Target, a nuclease homologue from Rhodobacterales: MALALIAGQVDAETINLATVYVVDGDTIRMDGDSWRLVGLDTPETYEPGCDYELALGQAATARLRGLMASGRVVEVIRLPGRDRFDRGLARLFIGGEDIADILVREGLARPYEGGRRLGWCG

Starting antibody Fv: VH: EVQLVESGGGLVQPGGSLKLSCAASGFTFSDYNINWVRQAPGKGLEWVARIRDKDYGSDTYYADSVKDRFTISRDDSKNTAYLQMNNLKTEDTAVYYCARPDGLSPPFYFYWGQGTLVTVSS VL: QTVVTQEPSLTVSPGGTVTLTCGSSTGAITEGIKVNWVQQKPGQAPRGLIGSTFIRDSGTPARFSGSLLGGKAALTLSGVQPEDEAEYYCLLPSSSSRVFGGGTKLTVL

Here is the predicted structure of the unmutated complex.
């Protein structure tokens, strides 16, 4: 990890995987809170709009779980602020690579910076 | 405090129409999906319809039993969802609940209104 | 059409342990299929208990736990109280739809 700025520093921290629950490909539960993984949008698995959205969302979720269980170092950067759903904001790194880049590259997510979400159906 | 209050139920003849309302408070309404669920007297719960949040363009979904007869809609400026029911049949007799599924962050709670009774009888 | 199957009724003594199950006609329920459990007491509106198969809704007593068991979703009540006498529904996605199970009437004797 790059050395963080002294005054506004957020440090990467290794997480205890036994205490983390992957909700879906862009949301985890950690330390009694929900965390939005920034930079990506994954398909919905809770109330999907179609079979394709459900299947792709399940694949994204399973892939994130597999990456976290891979034996590679899992690190999180907790970012300041909360989103409009009252989630914490975070970046998650697997073996030093941002999960947003991994899932987008693998076609399991889209790049996302907020705002209107493109659908997955049709 | 999150509240969902249904209204507009009543007695209607077969073939008639009725419009139900679900007034919401205590959360940012436009950020959440809204569902209608019904329960015929002495029977179990049956999902009826869903309208997605603003980010997904408020897309709508229906159970086969009501497709083409019922229309779900929302007015985010009034924090209200609606269920327009046309060509009502006696088997549509039920208590109709408005429900907001679990959010992505605490508090995780599948919120339900108290219901409004629709009776379809000659 | 997806059929979701639950035990029609179960009986448990106060303080006992009971497990309710929820099976899908389309196959095994895996972690990728997010299941809700909902409680309804006589004469009352339904109340959420468990979301995302495992996560207690806010205010759900710790004696309720959600799990996967033998290809079915399961709701386990440990240390059952008289006020747990209710009907319990599971709910799972099916394409763009949601499908409730038929409900389990839990009697506490």
């Amino acid at each position: 990890m790059a050395l963080a700025l002294i005054a506004g520093q957020v440090d990467a921290e290794t997480i205890n995987l036994a205490t983390v629950y992957v909700v879906d490909g862009d949301t985890i539960r950690m330390d009694g809170d929900s965390w939005r993984l920034v930079g990506l949008d994954t398909p919905e698995t809770y109330e999907p709009g179609c079979d394709y959205e459900l299947a792709l969302g399940q694949a994204a979720t399973a892939r994130l779980r597999g990456l976290m269980a891979s034996g590679r170092v899992v690190e999180v950067i907790r970012l300041p602020g909360r989103d409009r759903f009252d989630r914490g904001l975070a970046r998650l790194f697997i073996g030093g690579e941002d999960i947003a880049d991994i899932l987008v590259r693998e076609g399991l997510a889209r790049p996302y910076e907020g705002g209107r979400r493109l659908g997955w159906c049709g | 405090e999150v509240q969902l209050v249904e209204s507009g139920g009543g007695l209607v003849q077969p073939g008639g129409s009725l419009k139900l309302s679900c007034a919401a408070s205590g959360f940012t309404f436009s950020d959440y999906n809204i569902n209608w669920v019904r329960q015929a007297p002495g029977k179990g719960l049956e999902w009826v319809a869903r309208i997605r949040d603003k980010d997904y363009g408020s897309d709508t979904y229906y159970a086969d039993s009501v497709k083409d007869r019922f229309t779900i809609s929302r007015d985010d400026s009034k924090n209200t969802a609606y269920l327009q029911m046309n060509n009502l049949k006696t088997e549509d007799t039920a208590v109709y609940y408005c429900a907001r599924p679990d959010g992505l962050s605490p508090p995780f709670y599948f919120y339900w209104g108290q219901g409004t009774l629709v009776t379809v009888s000659s | 059409q997806t059929v979701v199957t639950q035990e029609p009724s179960l009986t448990v003594s106060p303080g006992g342990t009971v497990t309710l199950t929820c099976g899908s006609s389309t196959g095994a329920i895996t972690e990728g299929i997010k299941v809700n459990w909902v409680q309804q007491k006589p004469g009352q509106a339904p109340r959420g208990l468990i979301g995302s198969t495992f996560i207690r809704d806010s205010g759900t007593p710790a004696r309720f736990s959600g799990s996967l068991l033998g290809g079915k979703a399961a709701l386990t009540l440990s240390g059952v109280q008289p006020e747990d006498e209710a009907e319990y529904y599971c709910l799972l996605p099916s394409s763009s739809s949601r499908v409730f199970g038929g409900g389990t009437k839990l009697t506490v004797l």

The site centered on the target loop from Glu44 to Cys50, where Glu47 met heavy Asn33, Asn35, Arg50 and Arg52 and light Arg98. The heavy chain also reached the target's loop residues Arg84, Phe85 and Arg117, while the light chain covered strand residues Tyr21 and Val23 and helical Arg65. Residues are numbered sequentially along each chain, not by an antibody scheme. Every structure and binding outcome here was computed, not measured.

## Variant 1: heavy F108R

Introduced into the binder, heavy F108R left predicted affinity about the same. Phe108 in CDR-H3 had rested against target Arg29, whereas the arginine only grazed target Tyr46. Backbone hydrogen bonds from the binder to target Ser34 and Tyr21 also disappeared, apparently at little net cost. The starting design remained the current lead.

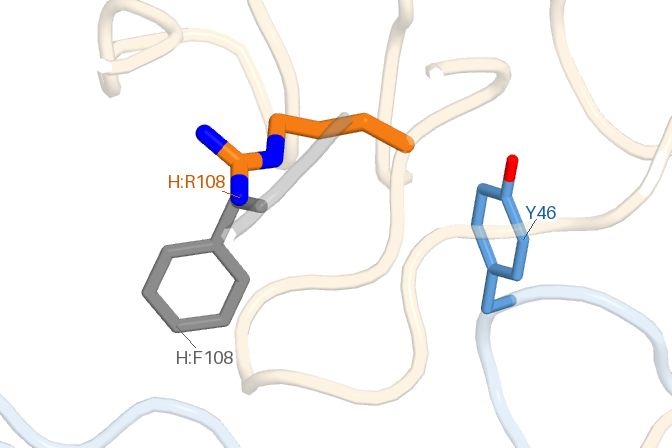
Heavy F108R near target Tyr46, with the old binder laid onto the new pose, the old side chain gray, the new one orange and target residues blue. Each close-up shows one of several predicted models, with close polar atoms joined by dashes; only those that persist from model to model count as bonds in the text.

## Variant 2: heavy P106V/light R98Y

With heavy P106V/light R98Y included, the binder was predicted to track the current lead closely. Heavy Val106 packed against target Arg29, which the proline had only brushed. Light Tyr98 in CDR-L3 traded a salt bridge with target Glu47 for hydrogen bonds to that residue and the Tyr46 backbone. Other CDR-H3 contacts were lost, so gains and losses may have cancelled. Neither mutation was kept.

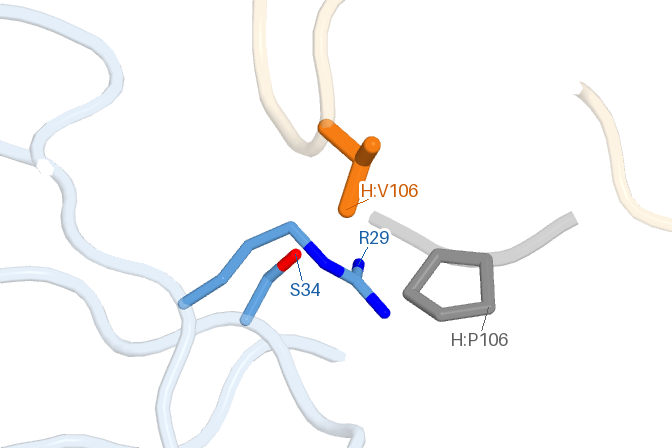
Heavy P106V near target Arg29 and Ser34, with the old binder laid onto the new pose.

## Variant 3: heavy R50A

Heavy R50A pushed predicted binding sharply downward. Arg50 in CDR-H2 had lain against target Glu47 and hydrogen-bonded to the Pro48 backbone. Alanine lacks both the reach and the side-chain donors, a plausible cause, although the variant could not be placed reliably on the target. It was dropped.

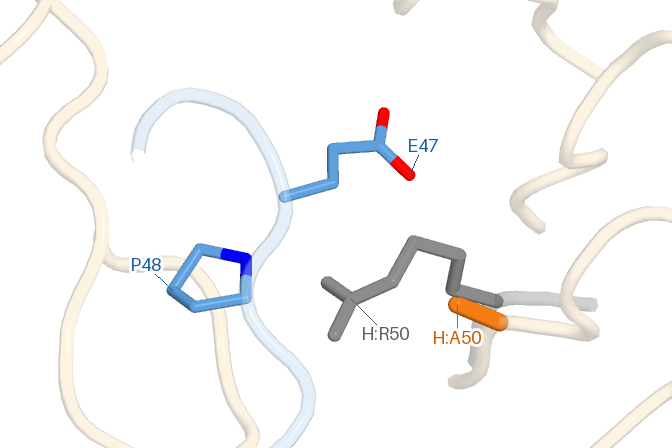
Heavy R50A with target Glu47 and Pro48.

## Variant 4: heavy R50H

Placed at the same position, heavy R50H gave a severely compromised predicted affinity. Again no dependable model of the complex emerged. Histidine can donate a hydrogen bond, but it is shorter than arginine and mostly neutral, which probably suited target Glu47 poorly. Heavy Arg50 stayed.

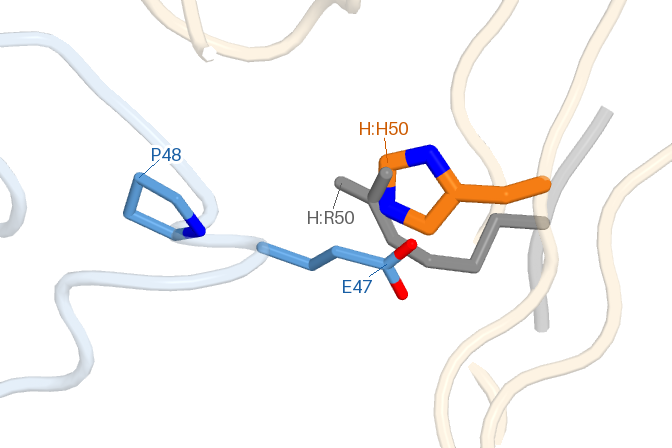
Heavy R50H with target Glu47 and Pro48.

## Variant 5: heavy F110D

Carrying heavy F110D, the binder was expected to outbind the current lead. Neither residue at this CDR-H3 position made a lasting contact with the target. Elsewhere, heavy Tyr56 gained a hydrogen bond to target Glu44, and heavy Ser105 lost one to the backbone of target Phe85. These contacts did not clearly explain the gain, which may have come from a change in loop shape. This variant became the current lead.

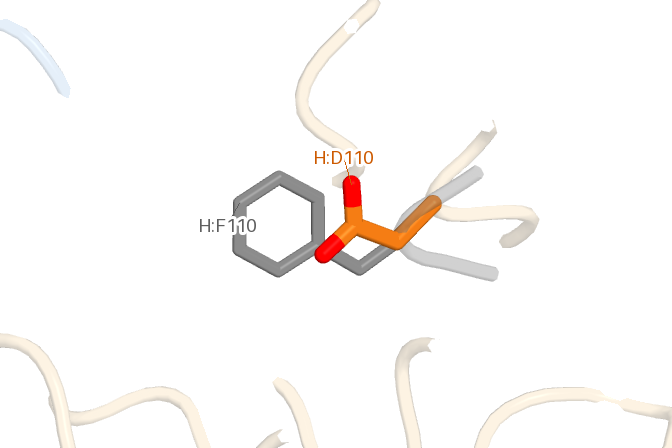
Heavy F110D, with no target residue close enough to be drawn.

## Variant 6: heavy L104K

Heavy L104K moved modelled binding upward. Leu104 in CDR-H3 had packed against target Val23 and Arg29 in the current lead, while the lysine found no steady partner. Heavy Arg50, however, exchanged its hydrogen bond to the target Pro48 backbone for a salt bridge with Glu47, so the benefit may have been indirect. The mutation was carried forward with F110D.

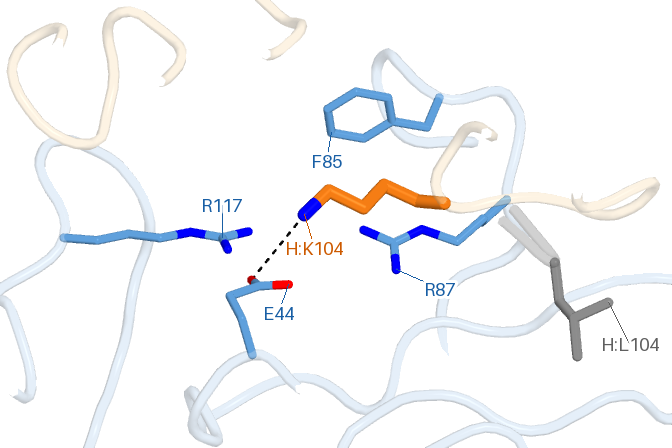
Heavy L104K among target Glu44, Phe85, Arg87 and Arg117, with the old binder laid onto the new pose.

## Variant 7: heavy R50Y

Introduced into the current lead, heavy R50Y gave a much weaker predicted affinity. The tyrosine still lay against target Glu47 and hydrogen-bonded to the backbone of Glu47 and Pro48, but the salt bridge was gone. Bulk and hydrogen bonds apparently could not replace a long, positive side chain beside this carboxylate. The variant was set aside.

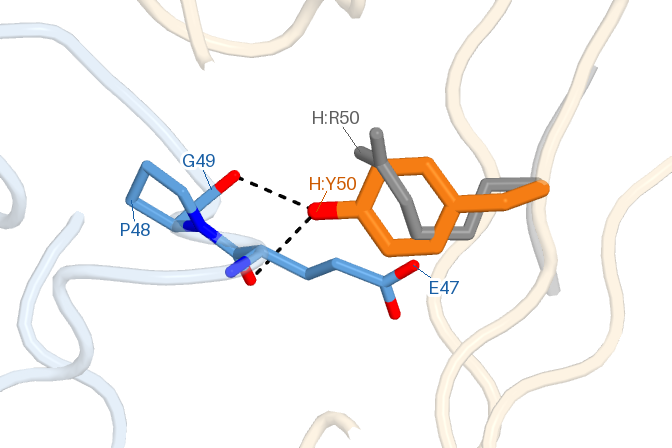
Heavy R50Y with target Glu47, Pro48 and Gly49.

## Variant 8: heavy P101H/P106S

With heavy P101H/P106S, the binder was predicted to fall far short of the current lead. In CDR-H3, His101 packed against target Tyr46 and Glu47, where the proline had only skimmed Glu47, and Ser106 gave up the proline's contact with target Arg29. Removing two prolines may have loosened the loop, but their effects could not be separated here. Both prolines were retained.

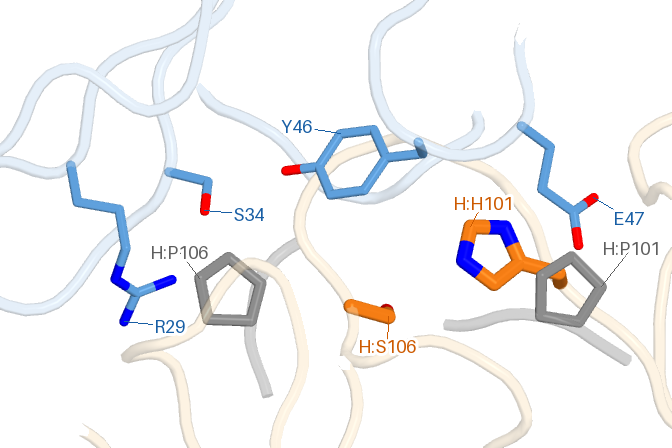
Heavy P101H/P106S with target Arg29, Ser34, Tyr46 and Glu47.

## Variant 9: light K34F/S95L

Light K34F/S95L drove computed binding steeply downward. Phe34 in CDR-L1 contacted target Val23, Asp24, Thr45 and Thr61 but could not make the lysine's hydrogen bond to the Val23 backbone. Leu95 in CDR-L3 pressed against target Asp51, which the serine had touched only lightly. Heavy Arg50 also lost its salt bridge. Either hydrophobic side chain may have been a poor match for these polar groups, and the pair was discarded.

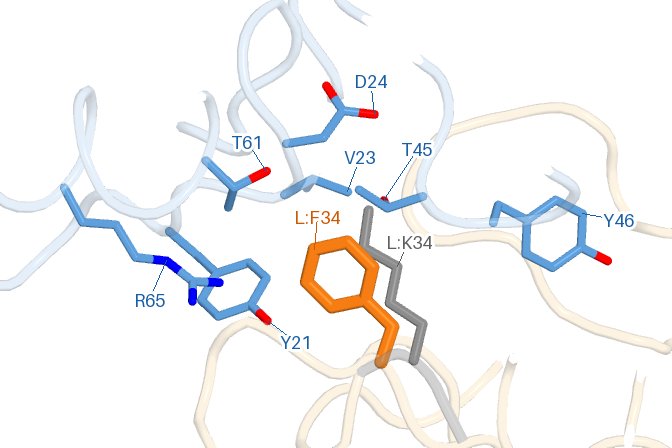
Light K34F among target Val23, Asp24, Thr45, Tyr46 and Thr61.

## Variant 10: heavy R50A

Introduced this time alongside the retained heavy F110D/L104K, heavy R50A left predicted affinity badly compromised. The alanine held no stable target contact, forfeiting both the packing and the salt bridge with target Glu47. The CDR-H3 mutations had evidently not relieved the dependence on this arginine, and the current lead stood.

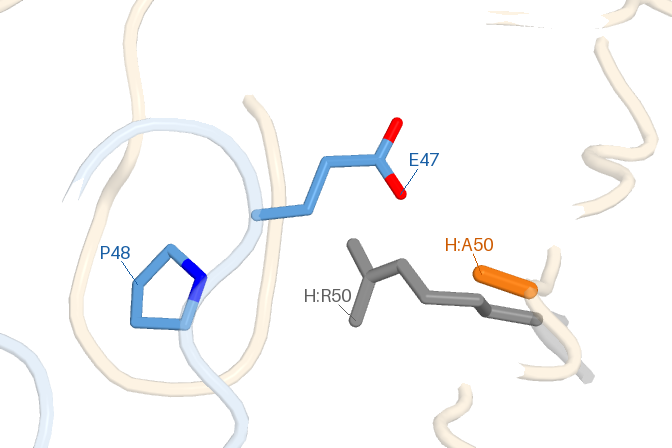
Heavy R50A beside target Glu47 and Pro48.

## Variant 11: heavy Y56D

With heavy Y56D included, the binder was expected to underperform the current lead. Tyr56 in CDR-H2 had packed against target Glu44 and Arg117 and hydrogen-bonded to Glu44. The aspartate instead formed a salt bridge with Arg117, as did heavy Asp53, while heavy Arg50 and Arg52 lost their salt bridge and hydrogen bond, respectively, to target Glu47. The new ion pairs seemingly did not repay these losses, and the tyrosine was kept.

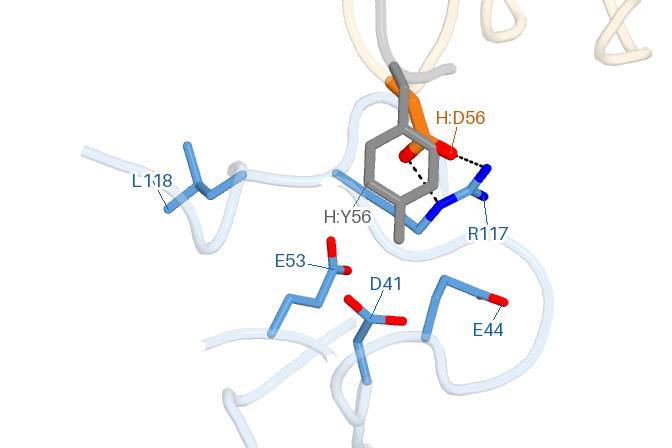
Heavy Y56D with target Asp41, Glu44, Glu53, Arg117 and Leu118.

## Variant 12: heavy F108I/light K34Q

Heavy F108I/light K34Q left predicted binding basically where it was. Heavy Ile108 grazed target Tyr46, much as the phenylalanine did in the current lead. Light Gln34 preserved the lysine's packing and its hydrogen bond to the target Val23 backbone, and added one to Thr45. Heavy Lys104 gained a salt bridge with target Asp86. The contacts did not reveal why these additions brought no gain. The pair was not adopted.

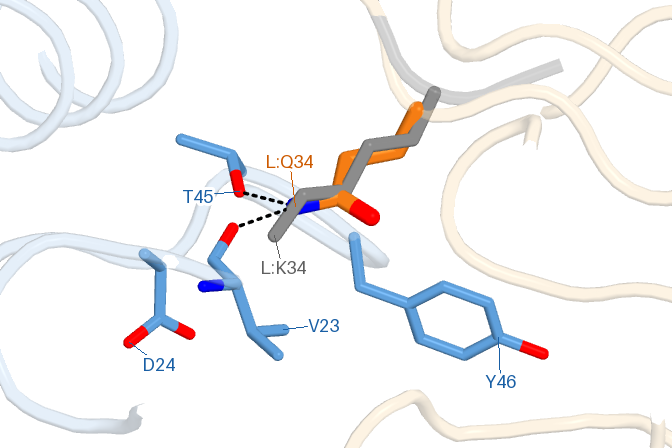
Light K34Q with target Val23, Asp24, Thr45 and Tyr46.

## Variant 13: heavy P101A

Introduced alone, heavy P101A gave a greatly reduced predicted affinity. The proline had only skimmed target Glu47, the alanine made no consistent contact, and light Pro93 came away from target Pro48. So large a loss from so little direct contact suggested that heavy Pro101 helps set the shape of CDR-H3, which would also fit variant 8. The proline stayed.

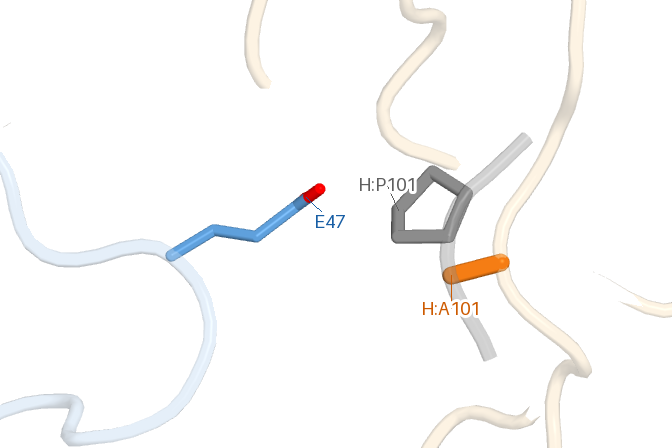
Heavy P101A near target Glu47.

## Variant 14: light S95K

Bearing light S95K, the binder was predicted to trail the current lead. The serine had sat lightly against target Pro48, Cys50, Asp51 and Leu54. The lysine packed against Asp51 without forming a salt bridge, and heavy Arg50 lost its own with target Glu47. That loss had also accompanied leucine here in variant 9, so larger side chains may disturb the fit around the central loop. The mutation was dropped.

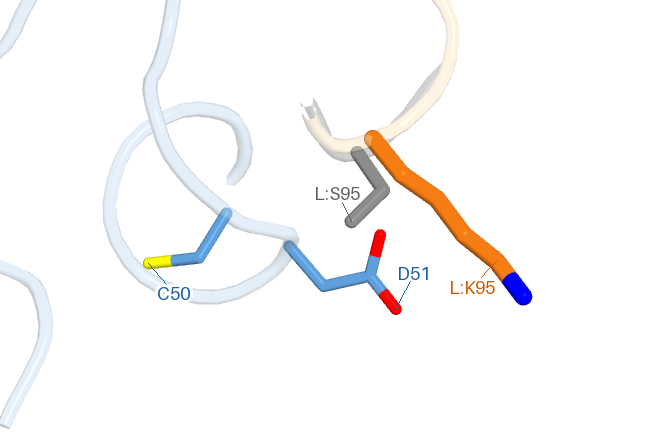
Light S95K with target Cys50 and Asp51.

## Variant 15: light K34Q/R98Q

Light K34Q/R98Q pushed predicted binding upward. Light Gln34 again kept the lysine's contacts and added a hydrogen bond to target Thr45. Light Arg98 had retained only a glancing contact with target Glu47, and its replacement hydrogen-bonded to the target Tyr46 backbone. Neutral amides appeared to suit this stretch of loop. K34Q had brought no gain when paired with heavy F108I, but neither glutamine was tested alone, so the credit belonged to the pair. This variant became the current lead.

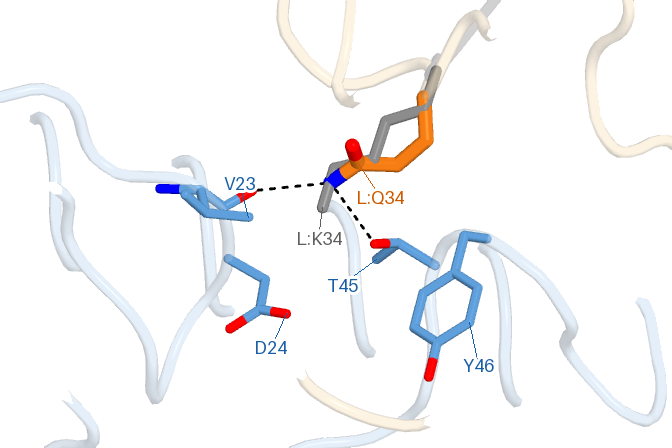
Light K34Q beside target Val23, Asp24, Thr45 and Tyr46.

## Variant 16: heavy R50T/R52S

Introduced together, heavy R50T/R52S gave a far poorer predicted affinity. Heavy Arg50 had formed a salt bridge with target Glu47, while heavy Arg52 had bonded to the Glu47 backbone and paired with target Glu53. The variant had no trustworthy pose, but short, neutral side chains were unlikely to replace those interactions. Since every other replacement of Arg50 had been costly by itself, the share due to R52S remained unknown. Both arginines were kept.

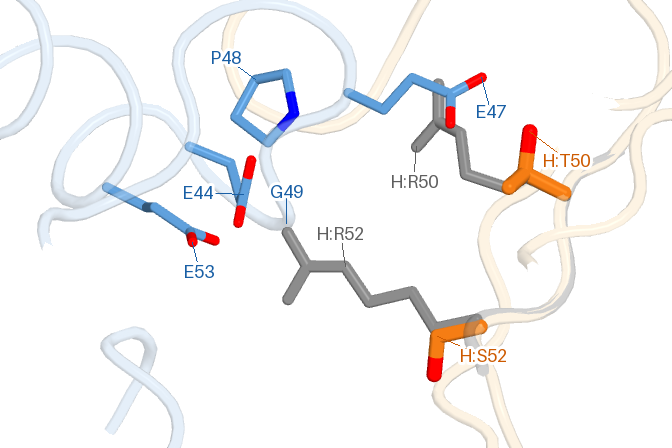
Heavy R50T/R52S with target Glu44, Glu47, Pro48, Gly49 and Glu53, with the variant laid onto the earlier design's pose.

## Final design

The best design carried heavy L104K/F110D and light K34Q/R98Q. It was predicted to bind far better than the start, and its interface was modelled with confidence.

Final sequence: VH: EVQLVESGGGLVQPGGSLKLSCAASGFTFSDYNINWVRQAPGKGLEWVARIRDKDYGSDTYYADSVKDRFTISRDDSKNTAYLQMNNLKTEDTAVYYCARPDGKSPPFYDYWGQGTLVTVSS VL: QTVVTQEPSLTVSPGGTVTLTCGSSTGAITEGIQVNWVQQKPGQAPRGLIGSTFIRDSGTPARFSGSLLGGKAALTLSGVQPEDEAEYYCLLPSSSSQVFGGGTKLTVL

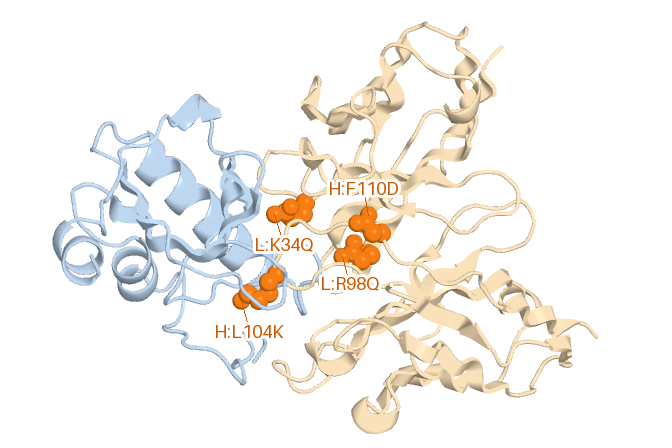
The whole final complex, with the target pale blue, the binder pale orange and side chains that differ from the start as orange spheres.

## What the predictions favored

The predictions favored a binder that surrounds target Glu47 with positive charge and hydrogen-bond donors. Arginine at heavy 50 was the clearest requirement, since alanine, histidine and tyrosine each cost heavily. In the final model, heavy Asn33, Asn35, Arg52 and Tyr109 completed that network. Beside it, glutamines at light 34 and 98 were favored as a pair, bonding to target Thr45 and the backbone of Val23 and Tyr46.

Toward the edges, tyrosine was preferred to aspartate at heavy 56, against target Glu44 and Arg117, and a small serine was preferred at light 95, beside target Asp51. Heavy Asp31 and Asp55 paired with target Arg84, light Glu31 paired with target Arg65, and light Phe54 and Ile55 covered target Tyr21, though none of these five positions was varied. In CDR-H3, the predictions favored proline at 101, lysine at 104 and aspartate at 110, probably for indirect reasons, while 108 tolerated change.

The changes to avoid were replacing heavy Arg50 or Pro101, enlarging light Ser95, and making light 34 and 95 hydrophobic together. New packing or salt bridges at the rim did not improve predicted binding when the hold on target Glu47 loosened at the same time.